# Reading a minibinder's interface with an XRE-like HTH transcriptional regulator

The surface covered by the starting binder lies mostly along the C-terminal helices of an XRE-like HTH transcriptional regulator, where hydrophobic side chains mix with charged ones. All structures and binding changes here come from computation, and none has been measured.

The target: MFIRFYTPGMGLLIKQIRESQKLTQTQLAEKAGISRSQLSEIENERKPANTLRLSAIAKALGVTVTDLFDNAPDEEYKNLIVELMRDMSAPDRDALIHYAKAIANRA

The starting design, a three-helix minibinder of 68 residues: SSAEAAILLMVDMAVNAFAYGGMSADDAMKDLHDGLEYLKERDKEVTDDQIDQAMKLAKSEIDIAKSQ

Co-folded model of the target and the binder:
Amino acid sequence: MFIRFYTPGMGLLIKQIRESQKLTQTQLAEKAGISRSQLSEIENERKPANTLRLSAIAKALGVTVTDLFDNAPDEEYKNLIVELMRDMSAPDRDALIHYAKAIANRA
Amino acid sequence: SSAEAAILLMVDMAVNAFAYGGMSADDAMKDLHDGLEYLKERDKEVTDDQIDQAMKLAKSEIDIAKSQ
């Protein structure tokens, strides 16, 4: 599983990868289409970053979203899924299940 | 939001169906679009722009997975 919500303290590798490519925060932020202050907050893990923003950063660095994380335990990913579905409205949860069944039936 | 969470999980499922599930990129993208349109029919807060951004996100992630 390679698209995840990130919580502070989970070991986000954005700064390390950026520095290995010799990019400044300003250069990466420009490539990812976000502000420098947004990138700084994400790099310093001050607030959760959504997957859309993480995907833009991963694309700008030439890596996958999962490459931005250290190996998070499967348990943490399962907990994130449970939290997301708990707060879903019934129509949204029903649509997600409908889609999941469609994918499963294709196999 | 509720809709954003559902959209992101659908994108995640689509990319995993390609990367690990043996589904072609074209089929994964088609099924994702159908799933997002189904969501839009049931949740009026979902916009065409959100669907477009989700499809671009899924395409980008699949393309990265191909190059890895």

Binder helix 1 sets L9, M10 and M13 against a patch that includes target L84, L96 and Y99, while helix 2 pairs D27 and D31 with target R106. Below, residues belong to the binder unless marked as the target's. Each design is made from the baseline, the best so far, and compared with it.

## N16->H + D31->E

Is it true that N16->H + D31->E would impair recognition of the target? No, predicted recognition stays steady, so the baseline remains. H16 gains a hydrogen bond to the backbone of target M1. The longer E31 keeps the salt bridge to target R106 and reaches target I103, without evident benefit.

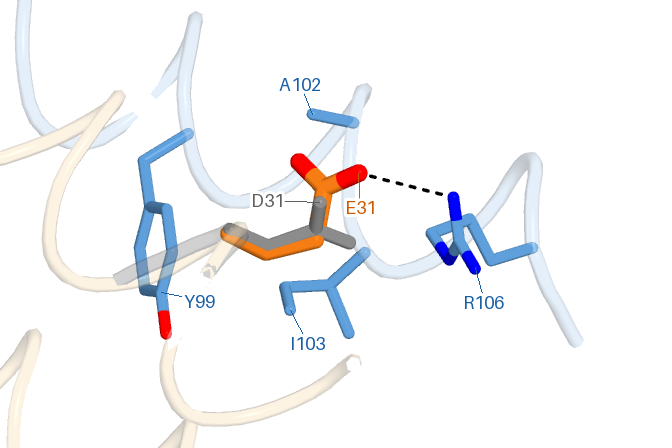
D31->E near target I103 and R106, with the old binder overlaid on the new pose, the old side chain gray, the new one orange and target residues blue. Here and below, any dashes link polar atoms that lie close in one sampled model; some don't hold up in repeat predictions, and the text doesn't count them.

## D31->P + S60->K

Would D31->P + S60->K be preferred over the baseline? No, the baseline is predicted to bind better, and the variant cannot be placed reliably. Position 60 had no stable target contact. Proline removes the charge that paired with target R106 and probably disturbs helix 2.

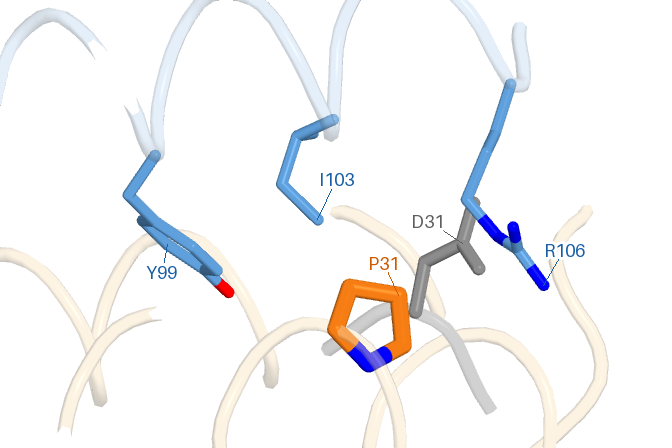
D31->P near target Y99, I103 and R106.

## V15->F + Y38->H

After V15->F + Y38->H, does the binder attach better? No, it is expected to attach about as before, and neither substitution is kept. The pose shifts, and F15 meets target R4 where valine only grazed target I3. H38 covers target A95 and H98 as tyrosine did, suggesting that either ring serves.

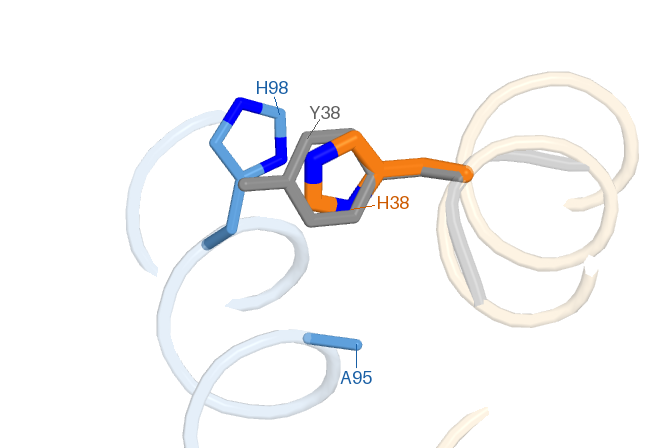
Y38->H beside target A95 and H98, with the old binder overlaid on the new pose.

## L8->V + A14->M + Y38->S

Which binds more tightly, the baseline or L8->V + A14->M + Y38->S? The baseline, by a wide predicted margin, and the variant's placement is uncertain. Valine shortens the side chain that met target F5, serine removes the ring beside target H98, and methionine adds bulk near target Y99. Any could contribute.

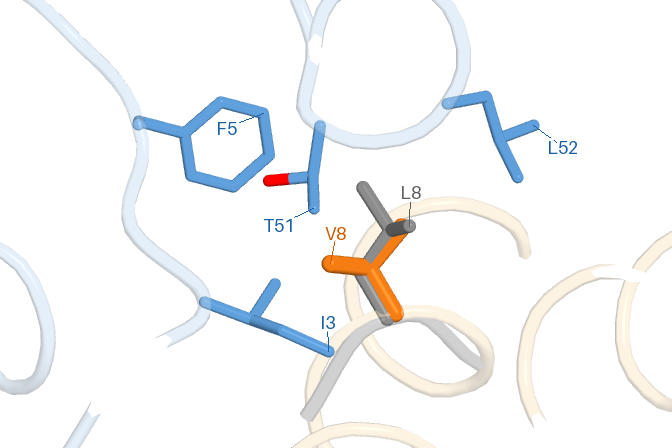
L8->V near target I3 and F5, with the variant overlaid on the earlier pose.

## M13->I + N16->R + Y20->K

Does M13->I + N16->R + Y20->K favour binding or disfavour it? The prediction favours it, and this becomes the baseline. In a shifted pose, I13 adds target I103 to methionine's contacts with target Y99 and A100. Positions 16 and 20 leave the target's N-terminus: R16 lies against target Y77, and K20 brushes target N71. Positive charges plausibly suit this acidic stretch, though the three substitutions share the credit.

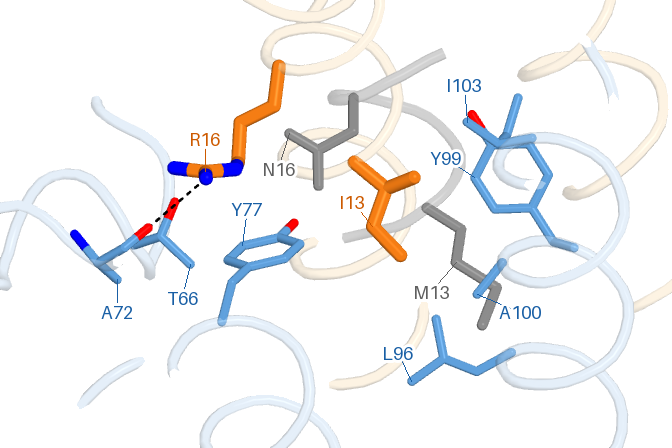
M13->I and N16->R among target Y77, Y99, A100 and I103.

## I13->Q + R42->Q

If the baseline acquires I13->Q + R42->Q, which way does binding move? Downward in the prediction, so the pair is dropped. Q13 gains a hydrogen bond to target Y77 but gives up packing with target Y99, A100 and I103, probably a poor trade in a hydrophobic site. Position 42 only skims target P91 either way.

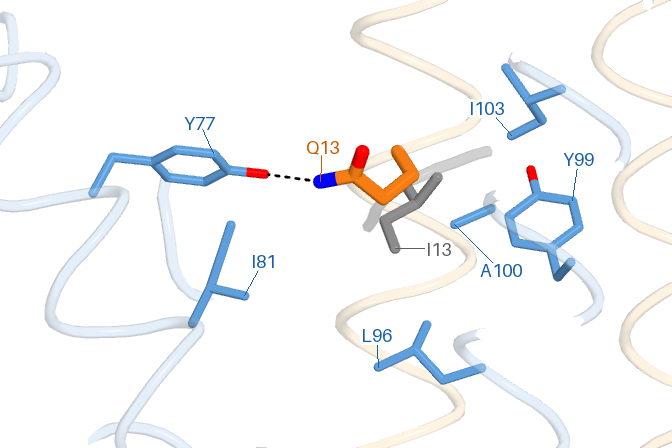
I13->Q near target Y77, Y99 and I103.

## D12->S + E61->K

Is it true that D12->S + E61->K would impair recognition? No, predicted recognition improves greatly, and both are carried forward. E61 sat near the like charge of target D67, whereas K61 forms a salt bridge with it. S12 gives up aspartate's hydrogen bonds to target T64 and T66 but bonds to target Y77 through both side chain and backbone. L9 also reaches target I81. The smaller, neutral serine may let helix 1 settle closer.

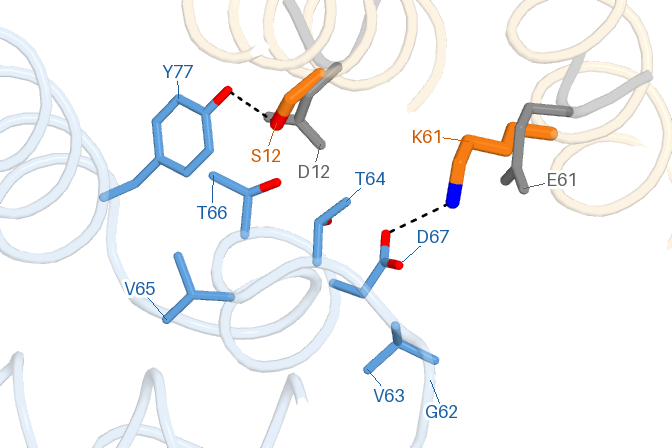
D12->S and E61->K near target T64, T66, D67 and Y77.

## A6->L + S12->D

Would A6->L + S12->D be the preferred design? No, the baseline is predicted to bind far better. D12 bonds to target T64 and T66 at the expense of serine's bonds to target Y77. L6 extends from target M88 to target D92 and L96, while S2 loses its hydrogen bonds to target S89 and D92. The extra bulk may displace the start of helix 1.

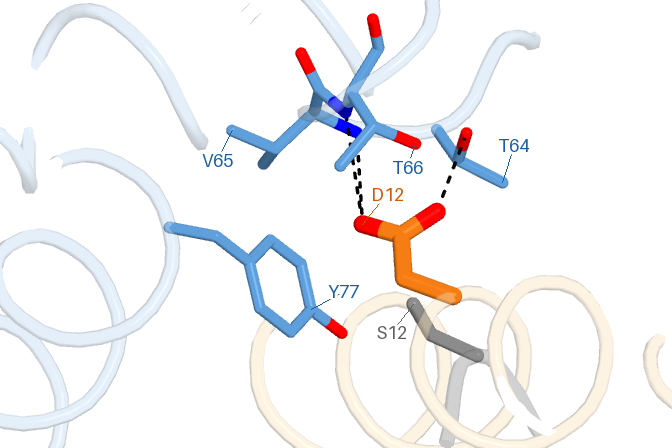
S12->D near target T64, T66 and Y77.

## D31->T + Q50->D + S67->A

With D31->T + Q50->D + S67->A, does the binder attach better? No, the modelled attachment is much the same, and the baseline stays. T31 trades the salt bridge with target R106 for packing with target Y99 and A102, so that bridge seems replaceable. Positions 50 and 67 make no lasting target contact before or after.

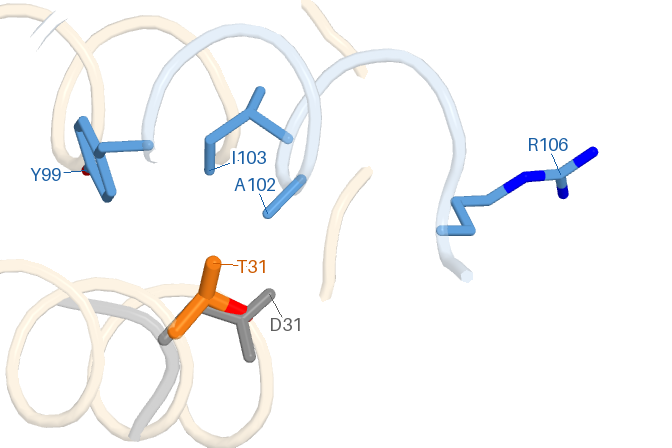
D31->T among target Y99, A102, I103 and R106.

## G21->N + L32->E + L39->M

Which holds the target more tightly, G21->N + L32->E + L39->M or the baseline? The baseline is predicted to, by far, and the variant yields no trustworthy pose. L39 had rested against target D92 and A95, while G21 and L32 made little or no contact. Charging a leucine that may support the binder's core could be costly, but the cause is unresolved.

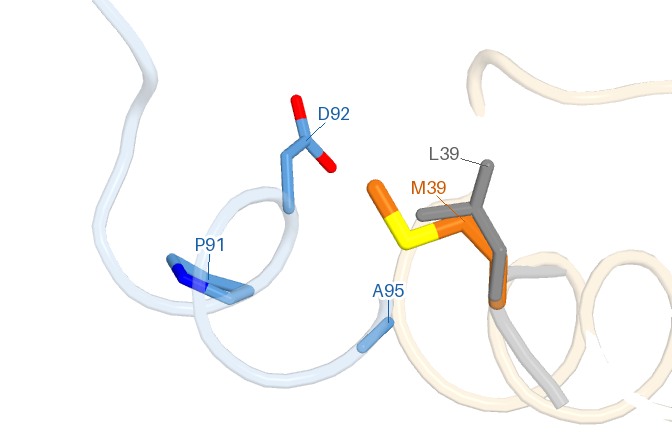
L39->M near target D92 and A95, with the variant overlaid on the earlier pose.

## L39->W + D43->H

Does L39->W + D43->H help binding or hinder it? It is predicted to hinder it and is set aside. H43 replaces a like-charge encounter with target D92 by a hydrogen bond, which looks attractive. However, W39 trades target A95 for target L96, and S2 loses its bonds to target S89 and D92. Tryptophan may crowd this corner.

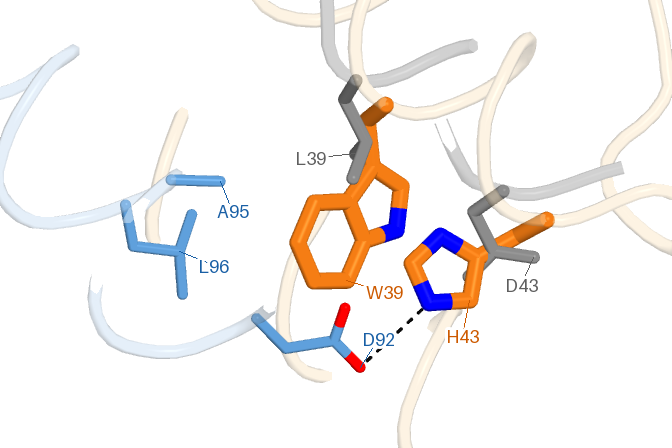
L39->W and D43->H around target D92, A95 and L96.

## M10->E + R16->Y

Where would binding go with M10->E + R16->Y? Sharply downward in the prediction, with no dependable pose, so the baseline stands. Glutamate puts a charge where methionine nestled among target A95, L96 and Y99. Tyrosine cannot reproduce arginine's salt bridge with target D74 and is unlikely to match its bonds to the backbone of target F69, D70 and A72.

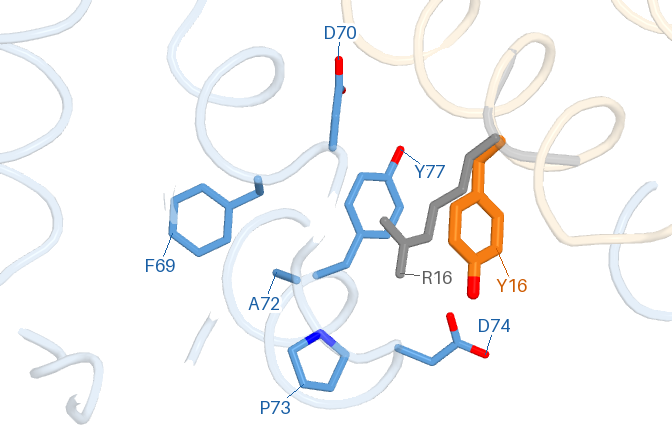
R16->Y near target F69, D70, A72 and D74, with the variant overlaid on the earlier pose.

## G21->H + D31->T

Is it true that G21->H + D31->T would impair recognition? No, predicted recognition improves, giving a new baseline. H21 forms a hydrogen bond to target D74 where glycine had no regular contact. T31 meets target Y99, A102 and I103, and replaces the salt bridge to target R106 with a hydrogen bond. Since the earlier design containing D31->T was neutral, H21 may matter here, though neither is tested alone.

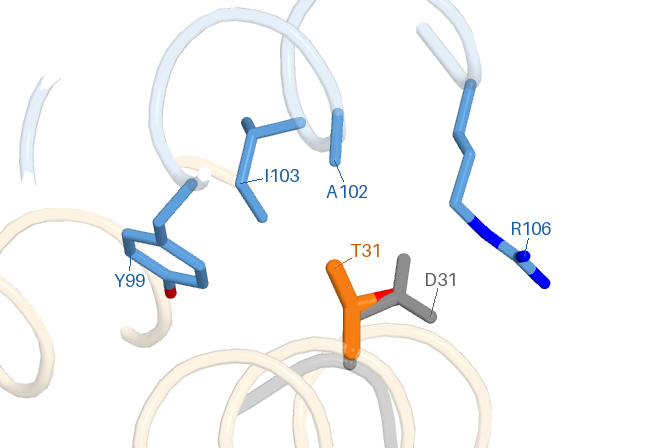
D31->T beside target Y99, A102, I103 and R106.

## Y38->L + L39->H

Would Y38->L + L39->H be preferred for engaging the target? No, the baseline keeps the predicted advantage. L38 hardly reaches target H98 and loses target A95, both of which the ring covered. H39 adds a hydrogen bond to target D92, apparently too little compensation, and S2 loses one to target S89.

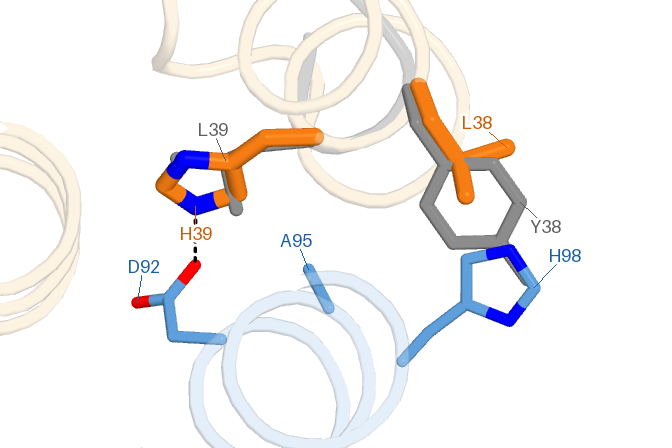
Y38->L and L39->H near target D92, A95 and H98.

## A6->L + A17->D

Does the binder attach better after A6->L + A17->D? No, it is expected to attach less well, and neither is retained. L6 again reaches target D92 and L96, and again S2 loses its hydrogen bonds, strengthening the suspicion of crowding. D17 still touches target I103 but presents a charge to that hydrophobic side chain.

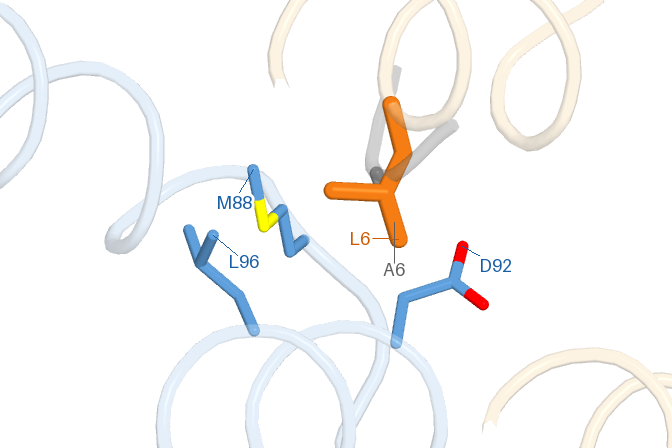
A6->L beside target M88, D92 and L96.

## S2->T + L9->F

Between the baseline and S2->T + L9->F, which binds more tightly? The baseline, with a large predicted lead. T2 keeps most of serine's contacts but loses the bond to the side chain of target S89. F9 retains target I81, L84, M88 and L96 and adds target T66, while S12 loses its backbone bond to target Y77. The ring may wedge helix 1 outward, though the contacts alone hardly explain so large a drop.

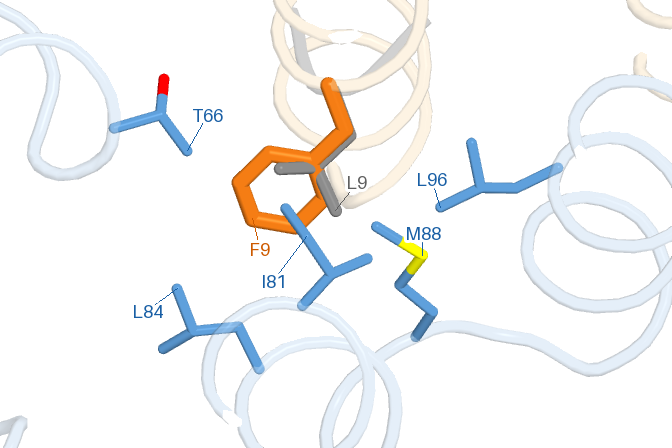
L9->F among target T66, I81, L84, M88 and L96.

## A14->D + K20->F

Does A14->D + K20->F favour binding or disfavour it? The prediction strongly disfavours it, leaving the baseline in place. D14 adds contacts with target Y99, but probably at the price of burying a charge. F20 cannot make lysine's hydrogen bond to the backbone of target D70, and the backbone bond from S12 to target Y77 disappears.

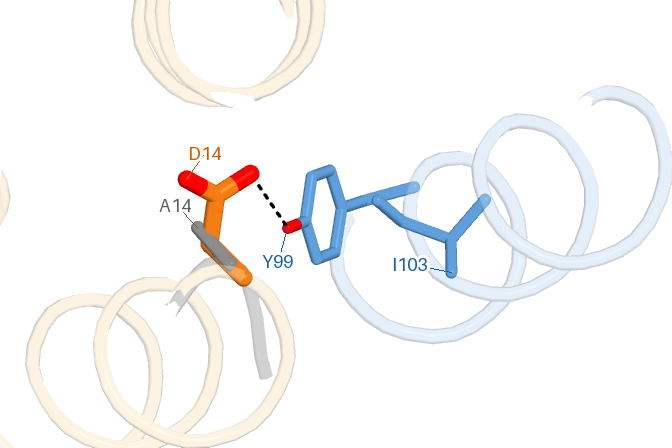
A14->D near target Y99 and I103.

## A3->L + I13->V

If the baseline takes on A3->L + I13->V, which way does binding move? Downward, as modelled, so both are discarded. V13 keeps isoleucine's partners, target Y77, Y99 and I103, though it may fill the space less well. The visible damage lies near position 3: L3 loses alanine's backbone bond to target D92, and S2 loses its hydrogen bonds too.

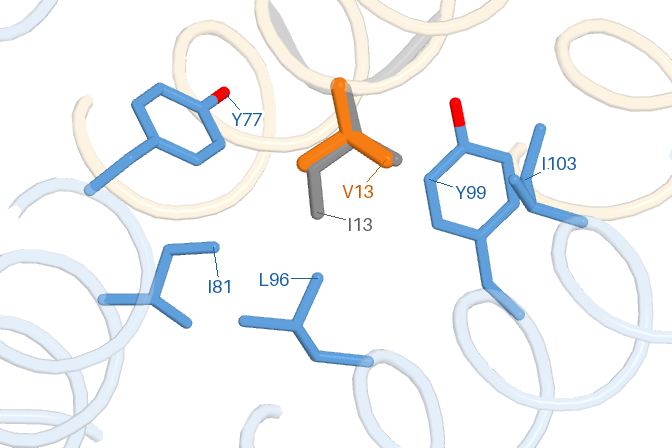
I13->V among target Y77, Y99 and I103.

## L8->Q + R16->A + K20->M

Is it true that L8->Q + R16->A + K20->M would impair recognition? Yes, predicted recognition falls, and the baseline holds. Q8 keeps leucine's contact with target T64 and adds bonds to the backbone of target S55 and V65. But A16 and M20 no longer engage the target, forfeiting the salt bridge to target D74 and the bonds to its nearby backbone, which likely outweighs the gain.

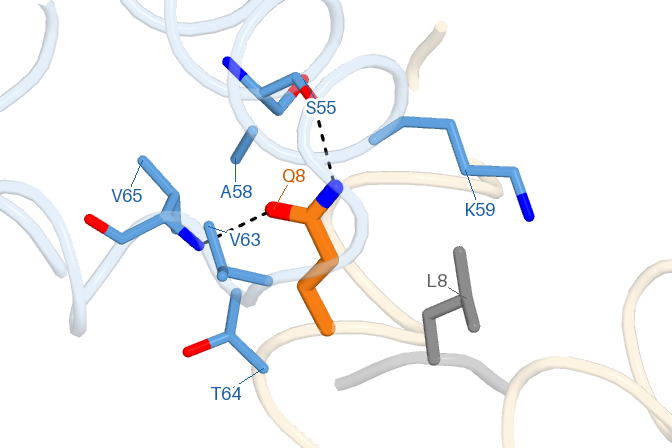
L8->Q near target S55, T64 and V65.

## What this target wants from a binder

The best design is the one reached with G21->H + D31->T, which also carries D12->S, M13->I, N16->R, Y20->K and E61->K. It has a confidently modelled interface and is predicted to bind far better than the start.

Its sequence: SSAEAAILLMVSIAVRAFAKHGMSADDAMKTLHDGLEYLKERDKEVTDDQIDQAMKLAKSKIDIAKSQ

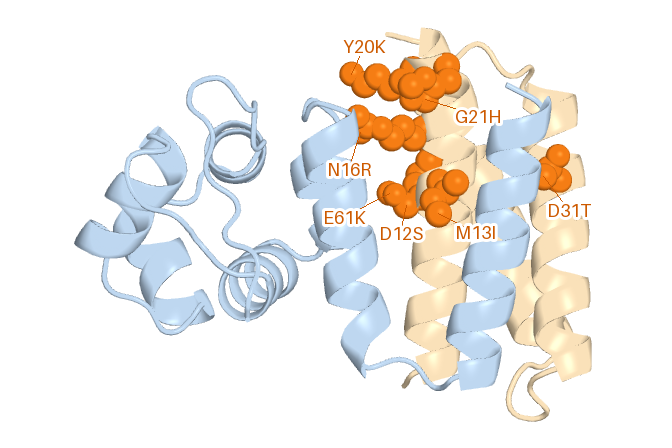
The whole final complex, with the target pale blue, the binder pale orange and side chains that differ from the start as orange spheres.

Because the substitutions come in groups, preferences at single positions are inferences. The predictions favour a hydrophobic centre of L9, M10 and I13 against target I81, L84, M88, L96, Y99 and I103, with small alanines at 14 and 17 and a small, neutral serine at 12 beside target Y77.

Along the target's acidic stretch from D67 to D74, they favour positive charges and hydrogen-bond donors: R16, K20, H21 and K61. On helix 2, they favour a ring at 38 against target A95 and H98, with leucine at 39. Position 31 accepts an acid or threonine near target R106.

They also favour keeping positions 2, 3 and 6 small, since every design that loses hydrogen bonds from S2 to target S89 or D92 is predicted to bind less well. The changes to avoid appear to be charged or polar side chains in the hydrophobic centre, extra bulk at 3, 6, 9 or 39, removal of the positive charges at 16 and 20, and proline within helix 2.